Target: HEAT repeat domain-containing protein from Pseudomonas.

Target sequence: MESKSDAHVVAALISIGLNEKDSQWAEKACLLLLESERKSIVTAALEALVQLARDHGKLDRNRVMPVLNSVKRRFPSLTSTVAATLDEMAMAA

Starting antibody Fv, numbered sequentially along each chain: VH: EVQLVQSGAEVKKPGESLKISCKGSGYIFSESFIGWVRQMPGKGLEWMGIIGLSRSLTRYSPSFQGQVTISADKSITTAYLQWSSLKASDTAMYYCARVESFYLPNPEWLWGQGTLVTVSS VL: DIVMTQTPLSSPVTLGQPASISCRSSQSVVNWVDRNTLSWLQQRPGQPPRLLIYEASNRASGVPDRFSGSGAGTDFTLKISRVEAEDVGVYYCMQNVDPLVTFGGGTKVEIK

The predicted pose of the binder on its target:
């Protein structure tokens, strides 16, 4: 329930997906968590998505972009983290 | 104050190797992106490619893919442009250009002073 | 690849008169966050390029207000309201929809 507890749960879930070497599963998990109303969950999911883009570079732009635009609208304070995700996706393309 | 400082002018012969540098100063964050631009004598600007300093991930313009190597040393915020075997047609001014992010509001490019490379017999 | 076409190639201008430079892109230069990624660069003789205008219409720091940019999508214009001797040089449009940047061919502004 604490925001730090949320971040640890999100990181653990994403790490499990990455250890399974299924980047599509990890991407879908991040995108689902990015729809949360809790900023702490969204923040952690964004950080995980940035790392996924950096590690694998195979994010689906058509699925990711609408969700990132939604995050930016819902949480303007996360604009720099969204930009980092977009930068990593652009470099991986 | 943010600056890009490039290595000095080079005079080389065809077939020689060369590595030139672009060092950022006055900014702390290692997630900058450094692009390389060629300007042949009397000609316009040509994008060669770009590197992200945090992971050394590169993207090349198609016409430069396989012709040069872009690399970085993130510990000193420095990017490099390298030829394994220079040709006379590599004679040009080479600029580096830096941006912090492509998607932050107000993304401003900063330009280095240029490195003149002359390749002749 | 997004092709950037500049006109005119050369713009000789009487000192104190306006200059207008056009840049047209082969496809939209609006990025994923709805920003025009169109910049204008100035390159004075013997100098590196310098940013004048970013996001189509915003002047970079230290750029005089006689420089203005307009346009969106695929058609862009740089105007110099009253050309001064220090404005001599080559002007480039530049797009960065993503990291694969392209430049226009340049427009030489000179005093006639």
């Amino acid at each position: 329930m604490e925001s730090k507890s949320d971040a640890h749960v999100v990181a653990a879930l994403i790490s499990i997906g990455l250890n399974e070497k299924d980047s599509q599963w990890a991407e879908k998990a991040c995108l689902l968590l990015l729809e949360s109303e809790r900023k702490s969950i969204v923040t952690a999911a964004l950080e995980a998505l940035v790392q996924l883009a950096r590690d694998h570079g195979k994010l689906d732009r058509n699925r990711v972009m609408p969700v990132l635009n939604s995050v930016k609208r819902r949480f303007p304070s996360l604009t720099s983290t969204v930009a980092a995700t977009l930068d990593e996706m652009a470099m991986a393309a | 104050e943010v600056q890009l400082v490039q290595s000095g002018a080079e005079v080389k012969k065809p077939g020689e190797s060369l590595k030139i540098s672009c060092k950022g100063s006055g900014y702390i964050f290692s997630e900058s992106f450094i692009g390389w631009v060629r300007q042949m004598p009397g000609k316009g600007l040509e994008w060669m490619g770009i590197i992200g300093l945090s992971r050394s991930l590169t993207r090349y313009s198609p016409s430069f893919q396989g012709q040069v190597t872009i690399s970085a040393d993130k510990s000193i915020t420095t990017a490099y442009l390298q030829w394994s075997s220079l040709k006379a047609s590599d004679t040009a001014m080479y600029y580096c250009a830096r941006v912090e992010s492509f998607y932050l509001p107000n993304p401003e490019w900063l330009w280095g002073q240029g490195t003149l490379v002359t390749v002749s017999s | 690849d997004i092709v950037m076409t500049q006109t005119p190639l050369s713009s000789p201008v009487t000192l104190g008169q306006p200059a207008s430079i056009s840049c047209r892109s082969s496809q939209s230069v609006v990025n994923w966050v709805d920003r025009n990624t169109l910049s204008w660069l100035q390159q004075r003789p013997g100098q590196p390029p310098r940013l004048l205008i970013y996001e189509a219409s915003n002047r970079a720091s230290g750029v005089p207000d006689r420089f203005s940019g307009s346009g969106a999508g695929t058609d862009f214009t740089l105007k110099i309201s009253r050309v001064e001797a220090e404005d001599v040089g080559v002007y480039y449009c530049m797009q960065n929809v993503d990291p694969l940047v392209t430049f226009g061919g340049g427009t030489k502004v000179e005093i006639k």

All structures and binding effects described here were computed, and none was measured.

## Variant 1: VH R59L

In the starting template, VH Arg59 in CDR-H2 hydrogen-bonded to the backbone of target Ala90 and lay against Met91. With leucine there, predicted binding was reduced. Leu59 still reached target Met91, but its side chain could not donate a hydrogen bond, which probably accounted for the loss.

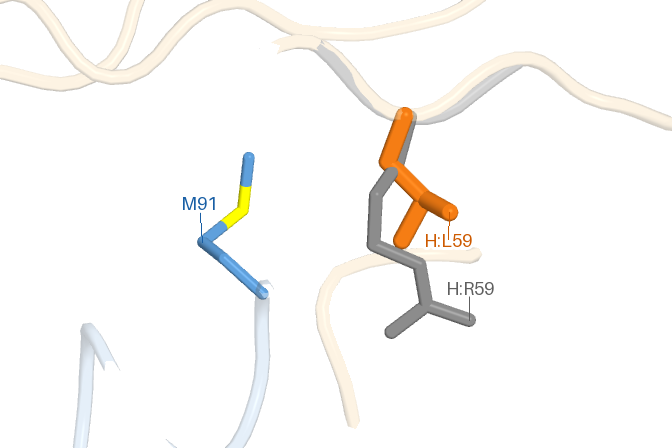
VH R59L beside target Met91, with the old binder overlaid on the new pose (old side chain gray, new orange, target blue). In every panel, a dashed line is a polar contact in that particular model; the description keeps to bonds found in a majority of the models.

## Variant 2: VH L57R

VH Leu57 in CDR-H2, which rested on target Met91, was replaced by arginine. Predicted binding improved, and this variant became the template. Arg57 kept the Met91 contact and added a hydrogen bond to the backbone of target Arg54. Its long stem apparently stood in for leucine while its polar tip reached further.

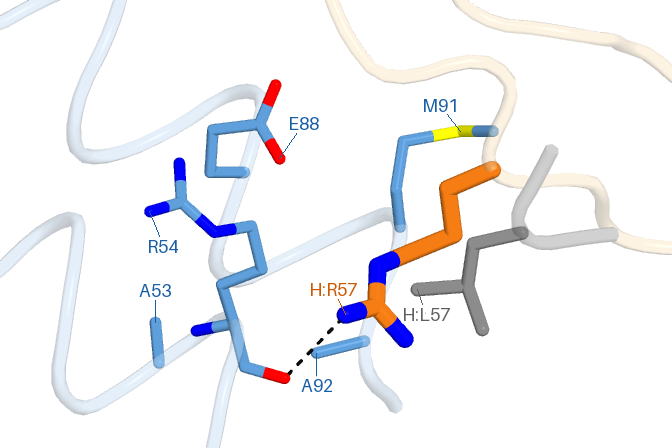
VH L57R among target Ala53, Arg54, Glu88, Met91 and Ala92.

## Variant 3: VH F102T and L104Y

Two CDR-H3 residues changed together: Phe102, whose backbone hydrogen-bonded to target Asp87, and Leu104, which contacted target Ser80 and Ala83. The predicted effect was strongly negative. The complex could not be modelled reliably. A β-branched threonine may have distorted the loop, or tyrosine may have crowded the target, but the two effects could not be separated.

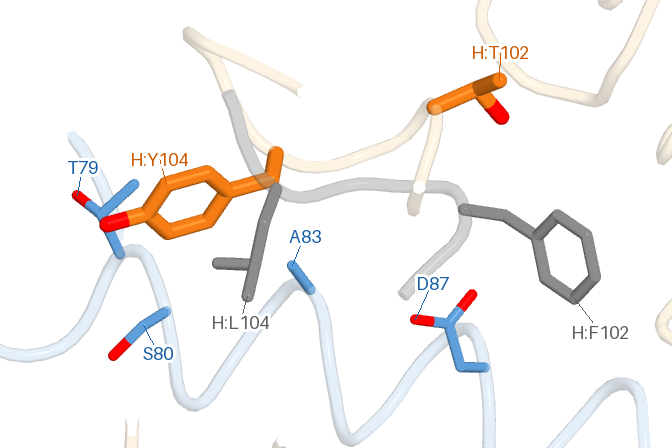
VH F102T and L104Y with target Thr79, Ser80, Ala83 and Asp87.

## Variant 4: VH R57K and L104D

Lysine replaced VH Arg57, which engaged target Met91 and the Arg54 backbone, and aspartate replaced VH Leu104, next to target Ser80 and Ala83. Predicted binding was weaker. Lys57 kept the Met91 contact without the hydrogen bond, Asp104 only grazed Ala83, and VH Tyr103 lost contact with target Ala90. Either substitution could have been responsible.

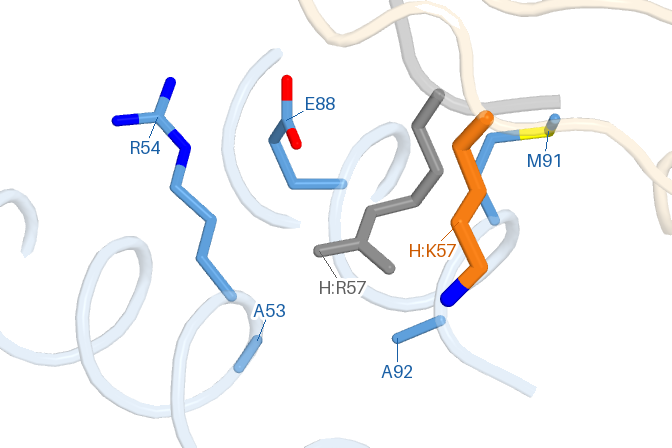
VH R57K among target Ala53, Arg54, Glu88, Met91 and Ala92.

## Variant 5: VH S101Y

VH Ser101 in CDR-H3, a hydrogen-bond partner of target Asp87, became tyrosine. Predicted binding was greatly reduced, and no dependable placement of the binder emerged. Both residues carry a hydroxyl, but tyrosine holds it beyond a large ring that probably did not fit so close to the target helix.

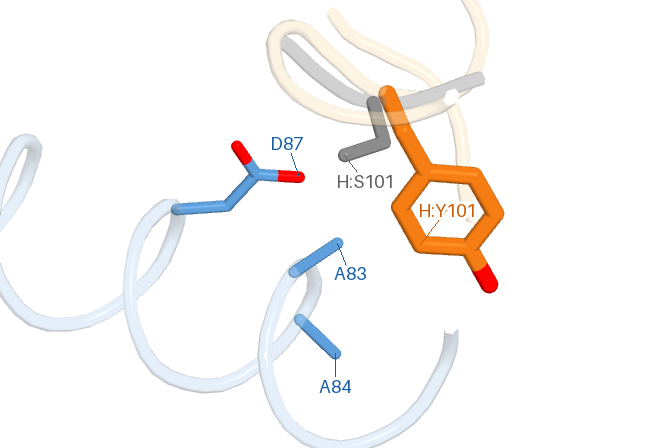
VH S101Y with target Ala83, Ala84 and Asp87.

## Variant 6: VH R59M

Methionine took the place of VH Arg59, which contacted target Met91 and bonded to the Ala90 backbone. The variant was inferior by the score. Like leucine, Met59 preserved only the Met91 contact, suggesting that even a long, flexible nonpolar chain could not replace arginine's hydrogen bond.

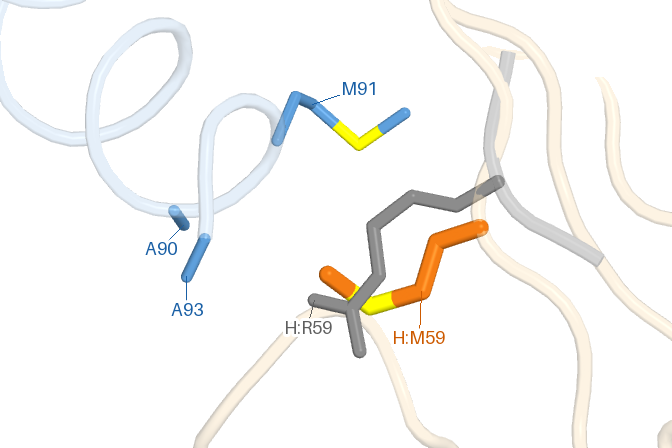
VH R59M near target Ala90, Met91 and Ala93.

## Variant 7: VL P99L

VL Pro99 in CDR-L3 sat against target Ala90 and Met91. Substituting leucine had a negative predicted effect. Leu99 touched the same two residues, but VH Tyr103 lost its contact with target Ala90. Proline's rigid ring may have helped hold the neighbouring loops in place.

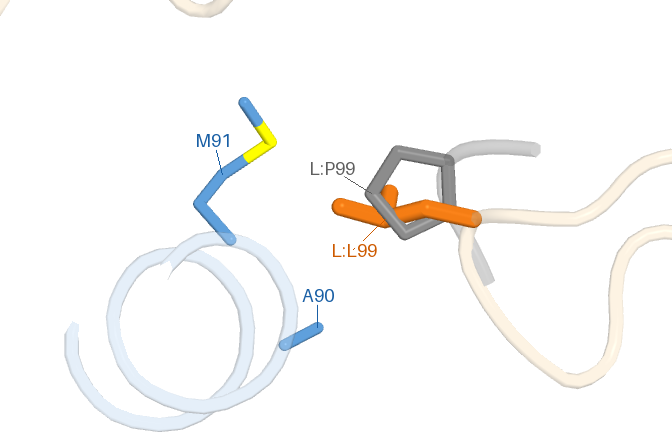
VL P99L beside target Ala90 and Met91.

## Variant 8: VH S101G

This substitution removed the side chain of VH Ser101, which hydrogen-bonded to target Asp87. Predicted binding was weaker than the template's. Gly101 scarcely reached Asp87, and contacts shifted elsewhere: VH Arg57 lost its hold on target Met91 and the Arg54 backbone, while VH Arg55 gained a salt bridge to target Glu47. Together with S101Y, this suggested that position 101 needed a side chain both small and able to hydrogen-bond.

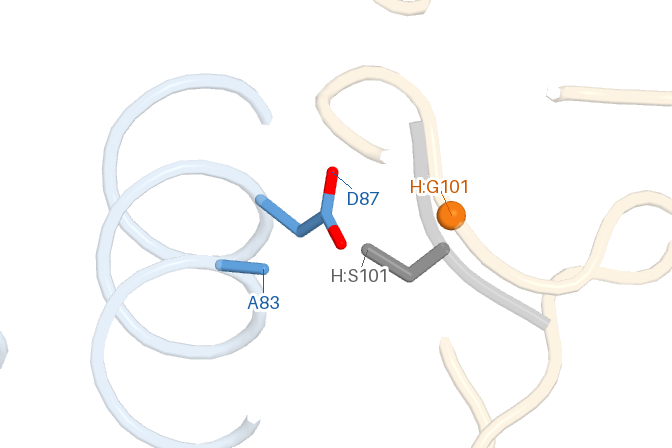
VH S101G with target Ala83 and Asp87.

## Variant 9: VH F102L

VH Phe102, which bonded to target Asp87 through its backbone, was changed to leucine. Predicted binding was reduced. The backbone bond survived and VL Trp32 gained a contact with target Met89, so the contacts did not explain the result. The aromatic ring may have supported the shape of CDR-H3.

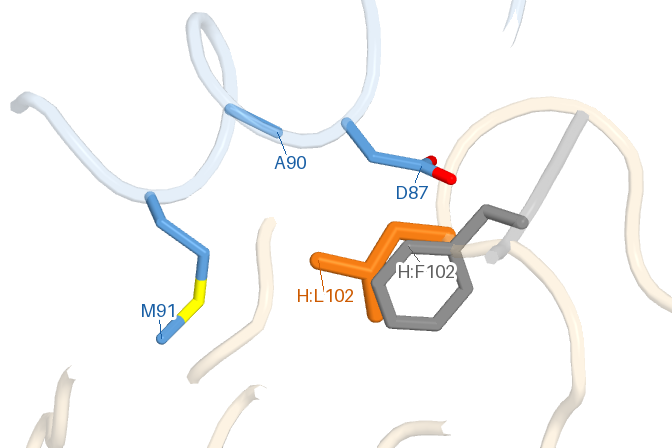
VH F102L near target Asp87, Ala90 and Met91.

## Variant 10: VH S54A and R55S

In the template's CDR-H2, Ser54 had no consistent target contact and Arg55 lay against target Arg54. With alanine and serine in their places, predicted binding was stronger, and both substitutions were carried forward. Both new residues touched target Arg54, and VL Trp32 gained contacts with target Met89 and Ala90. Removing a positive charge beside a target arginine plausibly helped, although neither substitution was tested alone.

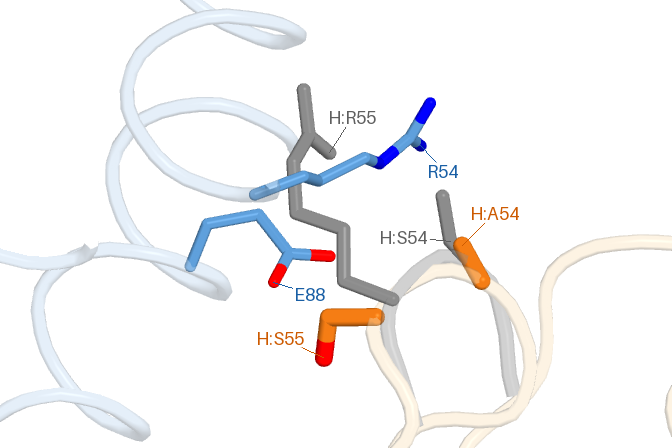
VH S54A and R55S near target Arg54 and Glu88, with the old binder overlaid on the new pose.

## Variant 11: VH L104G

Glycine replaced VH Leu104, which leaned on target Ser80 and Ala83. This variant was superior by the score and became the template. Gly104 only brushed Ala83, while VH Arg59 gained a contact with target Ala93. VH Ser55 lost contact with target Arg54, and VH Arg57 gave up its bonds to the target backbone at Ala53 and Arg54, settling against Arg54 despite their like charges. These contacts did not readily explain the gain; glycine's small size or flexibility may have let CDR-H3 sit more comfortably.

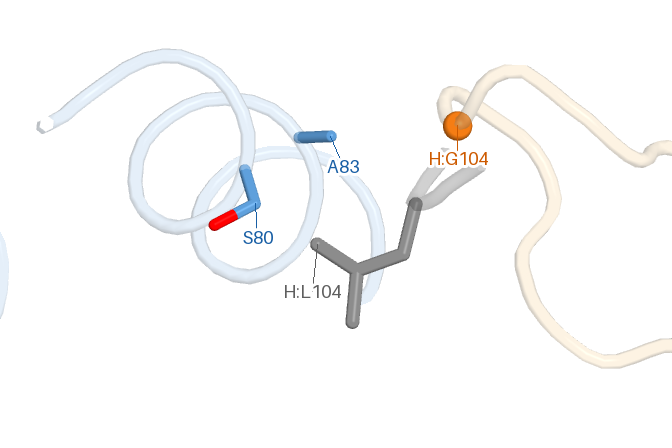
VH L104G beside target Ser80 and Ala83.

## Variant 12: VH G104D and VL N31S

Both replaced residues made only marginal contacts, VH Gly104 with target Ala83 and VL Asn31 in CDR-L1 with target Arg61. The predicted effect was negative. Asp104 remained marginal and Ser31 had no lasting contact. VH Ser55 lost a hydrogen bond to target Glu88, although CDR-H2 regained contacts with target Arg54. Aspartate may have been unwelcome near an acidic target helix, but as in variant 4, its effect was not isolated.

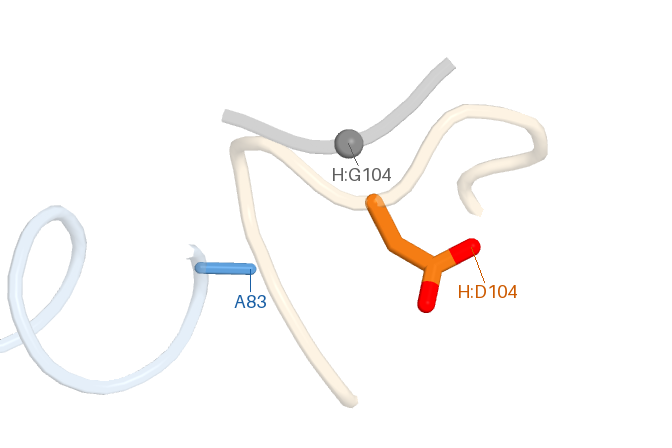
VH G104D beside target Ala83.

## Variant 13: VH I50L and VL D34R

VH Ile50 in CDR-H2 contacted target Met91, and VL Asp34 in CDR-L1 formed a salt bridge with target Arg61. After both substitutions, predicted binding was much weaker. Leu50 still met Met91, but Arg34 found no stable partner. VL Trp32 lost its backbone hydrogen bond to target Arg61 and its contact with Val64, and VH Arg59 left target Ala93. Charge reversal beside Arg61 seemed the likelier cause, though I50L may have contributed.

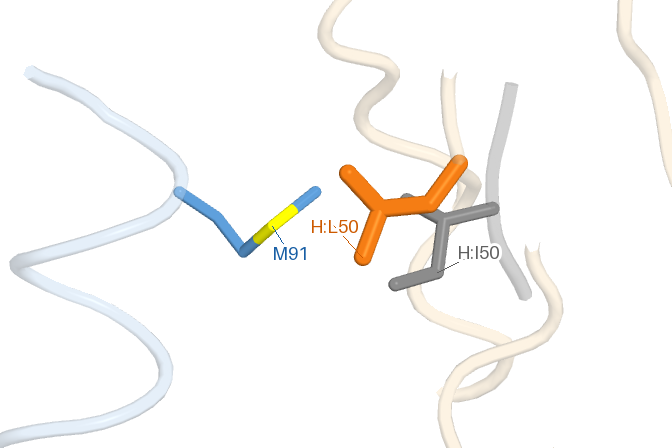
VH I50L beside target Met91.

## Variant 14: VH R57D

VH Arg57, lying against the similarly charged target Arg54, was changed to aspartate. The variant was far inferior by the score, and its binding mode was too uncertain to assign contacts. Although aspartate might have paired with target Arg54, it was perhaps too short, or was repelled by nearby target Glu88.

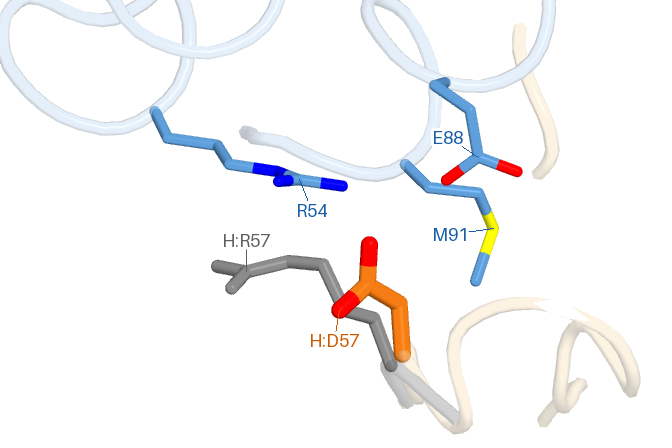
VH R57D overlaid on the earlier design's pose, with target Arg54, Glu88 and Met91.

## Variant 15: VH A54R

Arginine replaced VH Ala54, which had no persistent target contact in this template. Predicted binding was essentially unchanged. The new arginine only skimmed target Glu88 without forming a salt bridge, and probably remained largely in solvent.

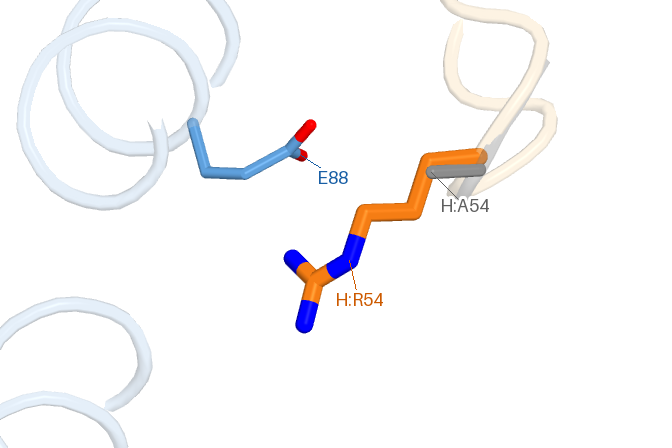
VH A54R near target Glu88.

## Variant 16: VH S56L

VH Ser56 in CDR-H2, also without a regular target partner, became leucine. The predicted effect was about neutral, and the template was retained. Leu56 made no sustained contact either, consistent with a position outside the interface.

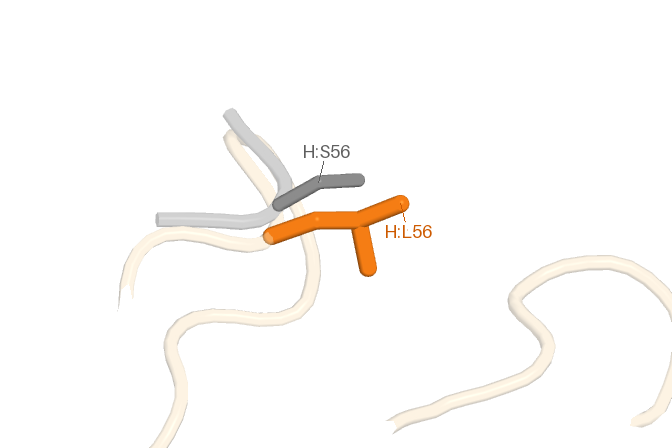
VH S56L, with no target residue close enough to be drawn.

## Final design

The best design was variant 11, carrying VH S54A, R55S, L57R and L104G. Its predicted binding was much stronger than that of the starting Fv, and its interface was modelled with confidence.

Final sequence: VH: EVQLVQSGAEVKKPGESLKISCKGSGYIFSESFIGWVRQMPGKGLEWMGIIGLASSRTRYSPSFQGQVTISADKSITTAYLQWSSLKASDTAMYYCARVESFYGPNPEWLWGQGTLVTVSS VL: DIVMTQTPLSSPVTLGQPASISCRSSQSVVNWVDRNTLSWLQQRPGQPPRLLIYEASNRASGVPDRFSGSGAGTDFTLKISRVEAEDVGVYYCMQNVDPLVTFGGGTKVEIK

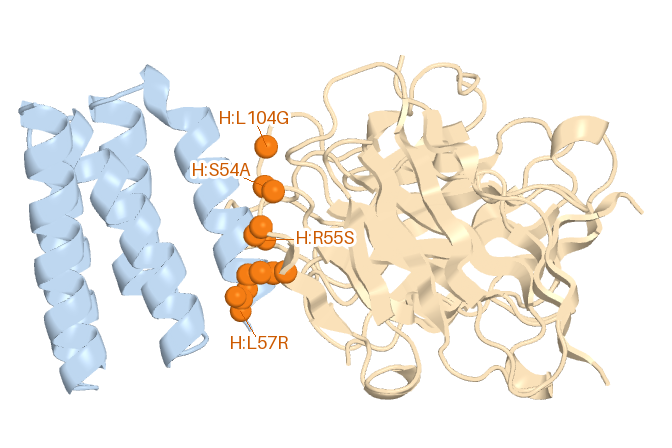
The final complex, with the target pale blue, the binder pale orange and the side chains that differ from the start as orange spheres.

## What the predictions favored

The modelled interface centred on the target helix bearing Asp87 and Met91. Asp87 took hydrogen bonds from VH Ser101 and the backbones of VH Phe102 and Tyr103, while Met91 was surrounded by VH Phe33, Ile50 and Arg59 and VL Pro99. VL Trp32 spanned target Arg61, Val64, Met65, Leu86 and Met89, and VL Asp34 paired with Arg61. The aromatic residues VH Phe33, VH Tyr103 and VL Trp32 were never varied, so their importance was inferred from contacts alone.

In VH, the predictions favored a small hydroxyl side chain at 101, phenylalanine at 102, glycine at 104, and arginine's reach and polar tip at 57 and 59. Alanine and serine were favored as a pair at 54 and 55, although 54 and 56 each tolerated a larger residue. In VL, proline was preferred at 99, and probably an acidic residue at 34.

The predictions argued against bulk or loss of the hydroxyl at VH 101, nonpolar replacements at VH 59 and a negative charge at VH 57. With less certainty, because these came only in paired substitutions, they also disfavored tyrosine or aspartate at VH 104 and a positive charge at VL 34.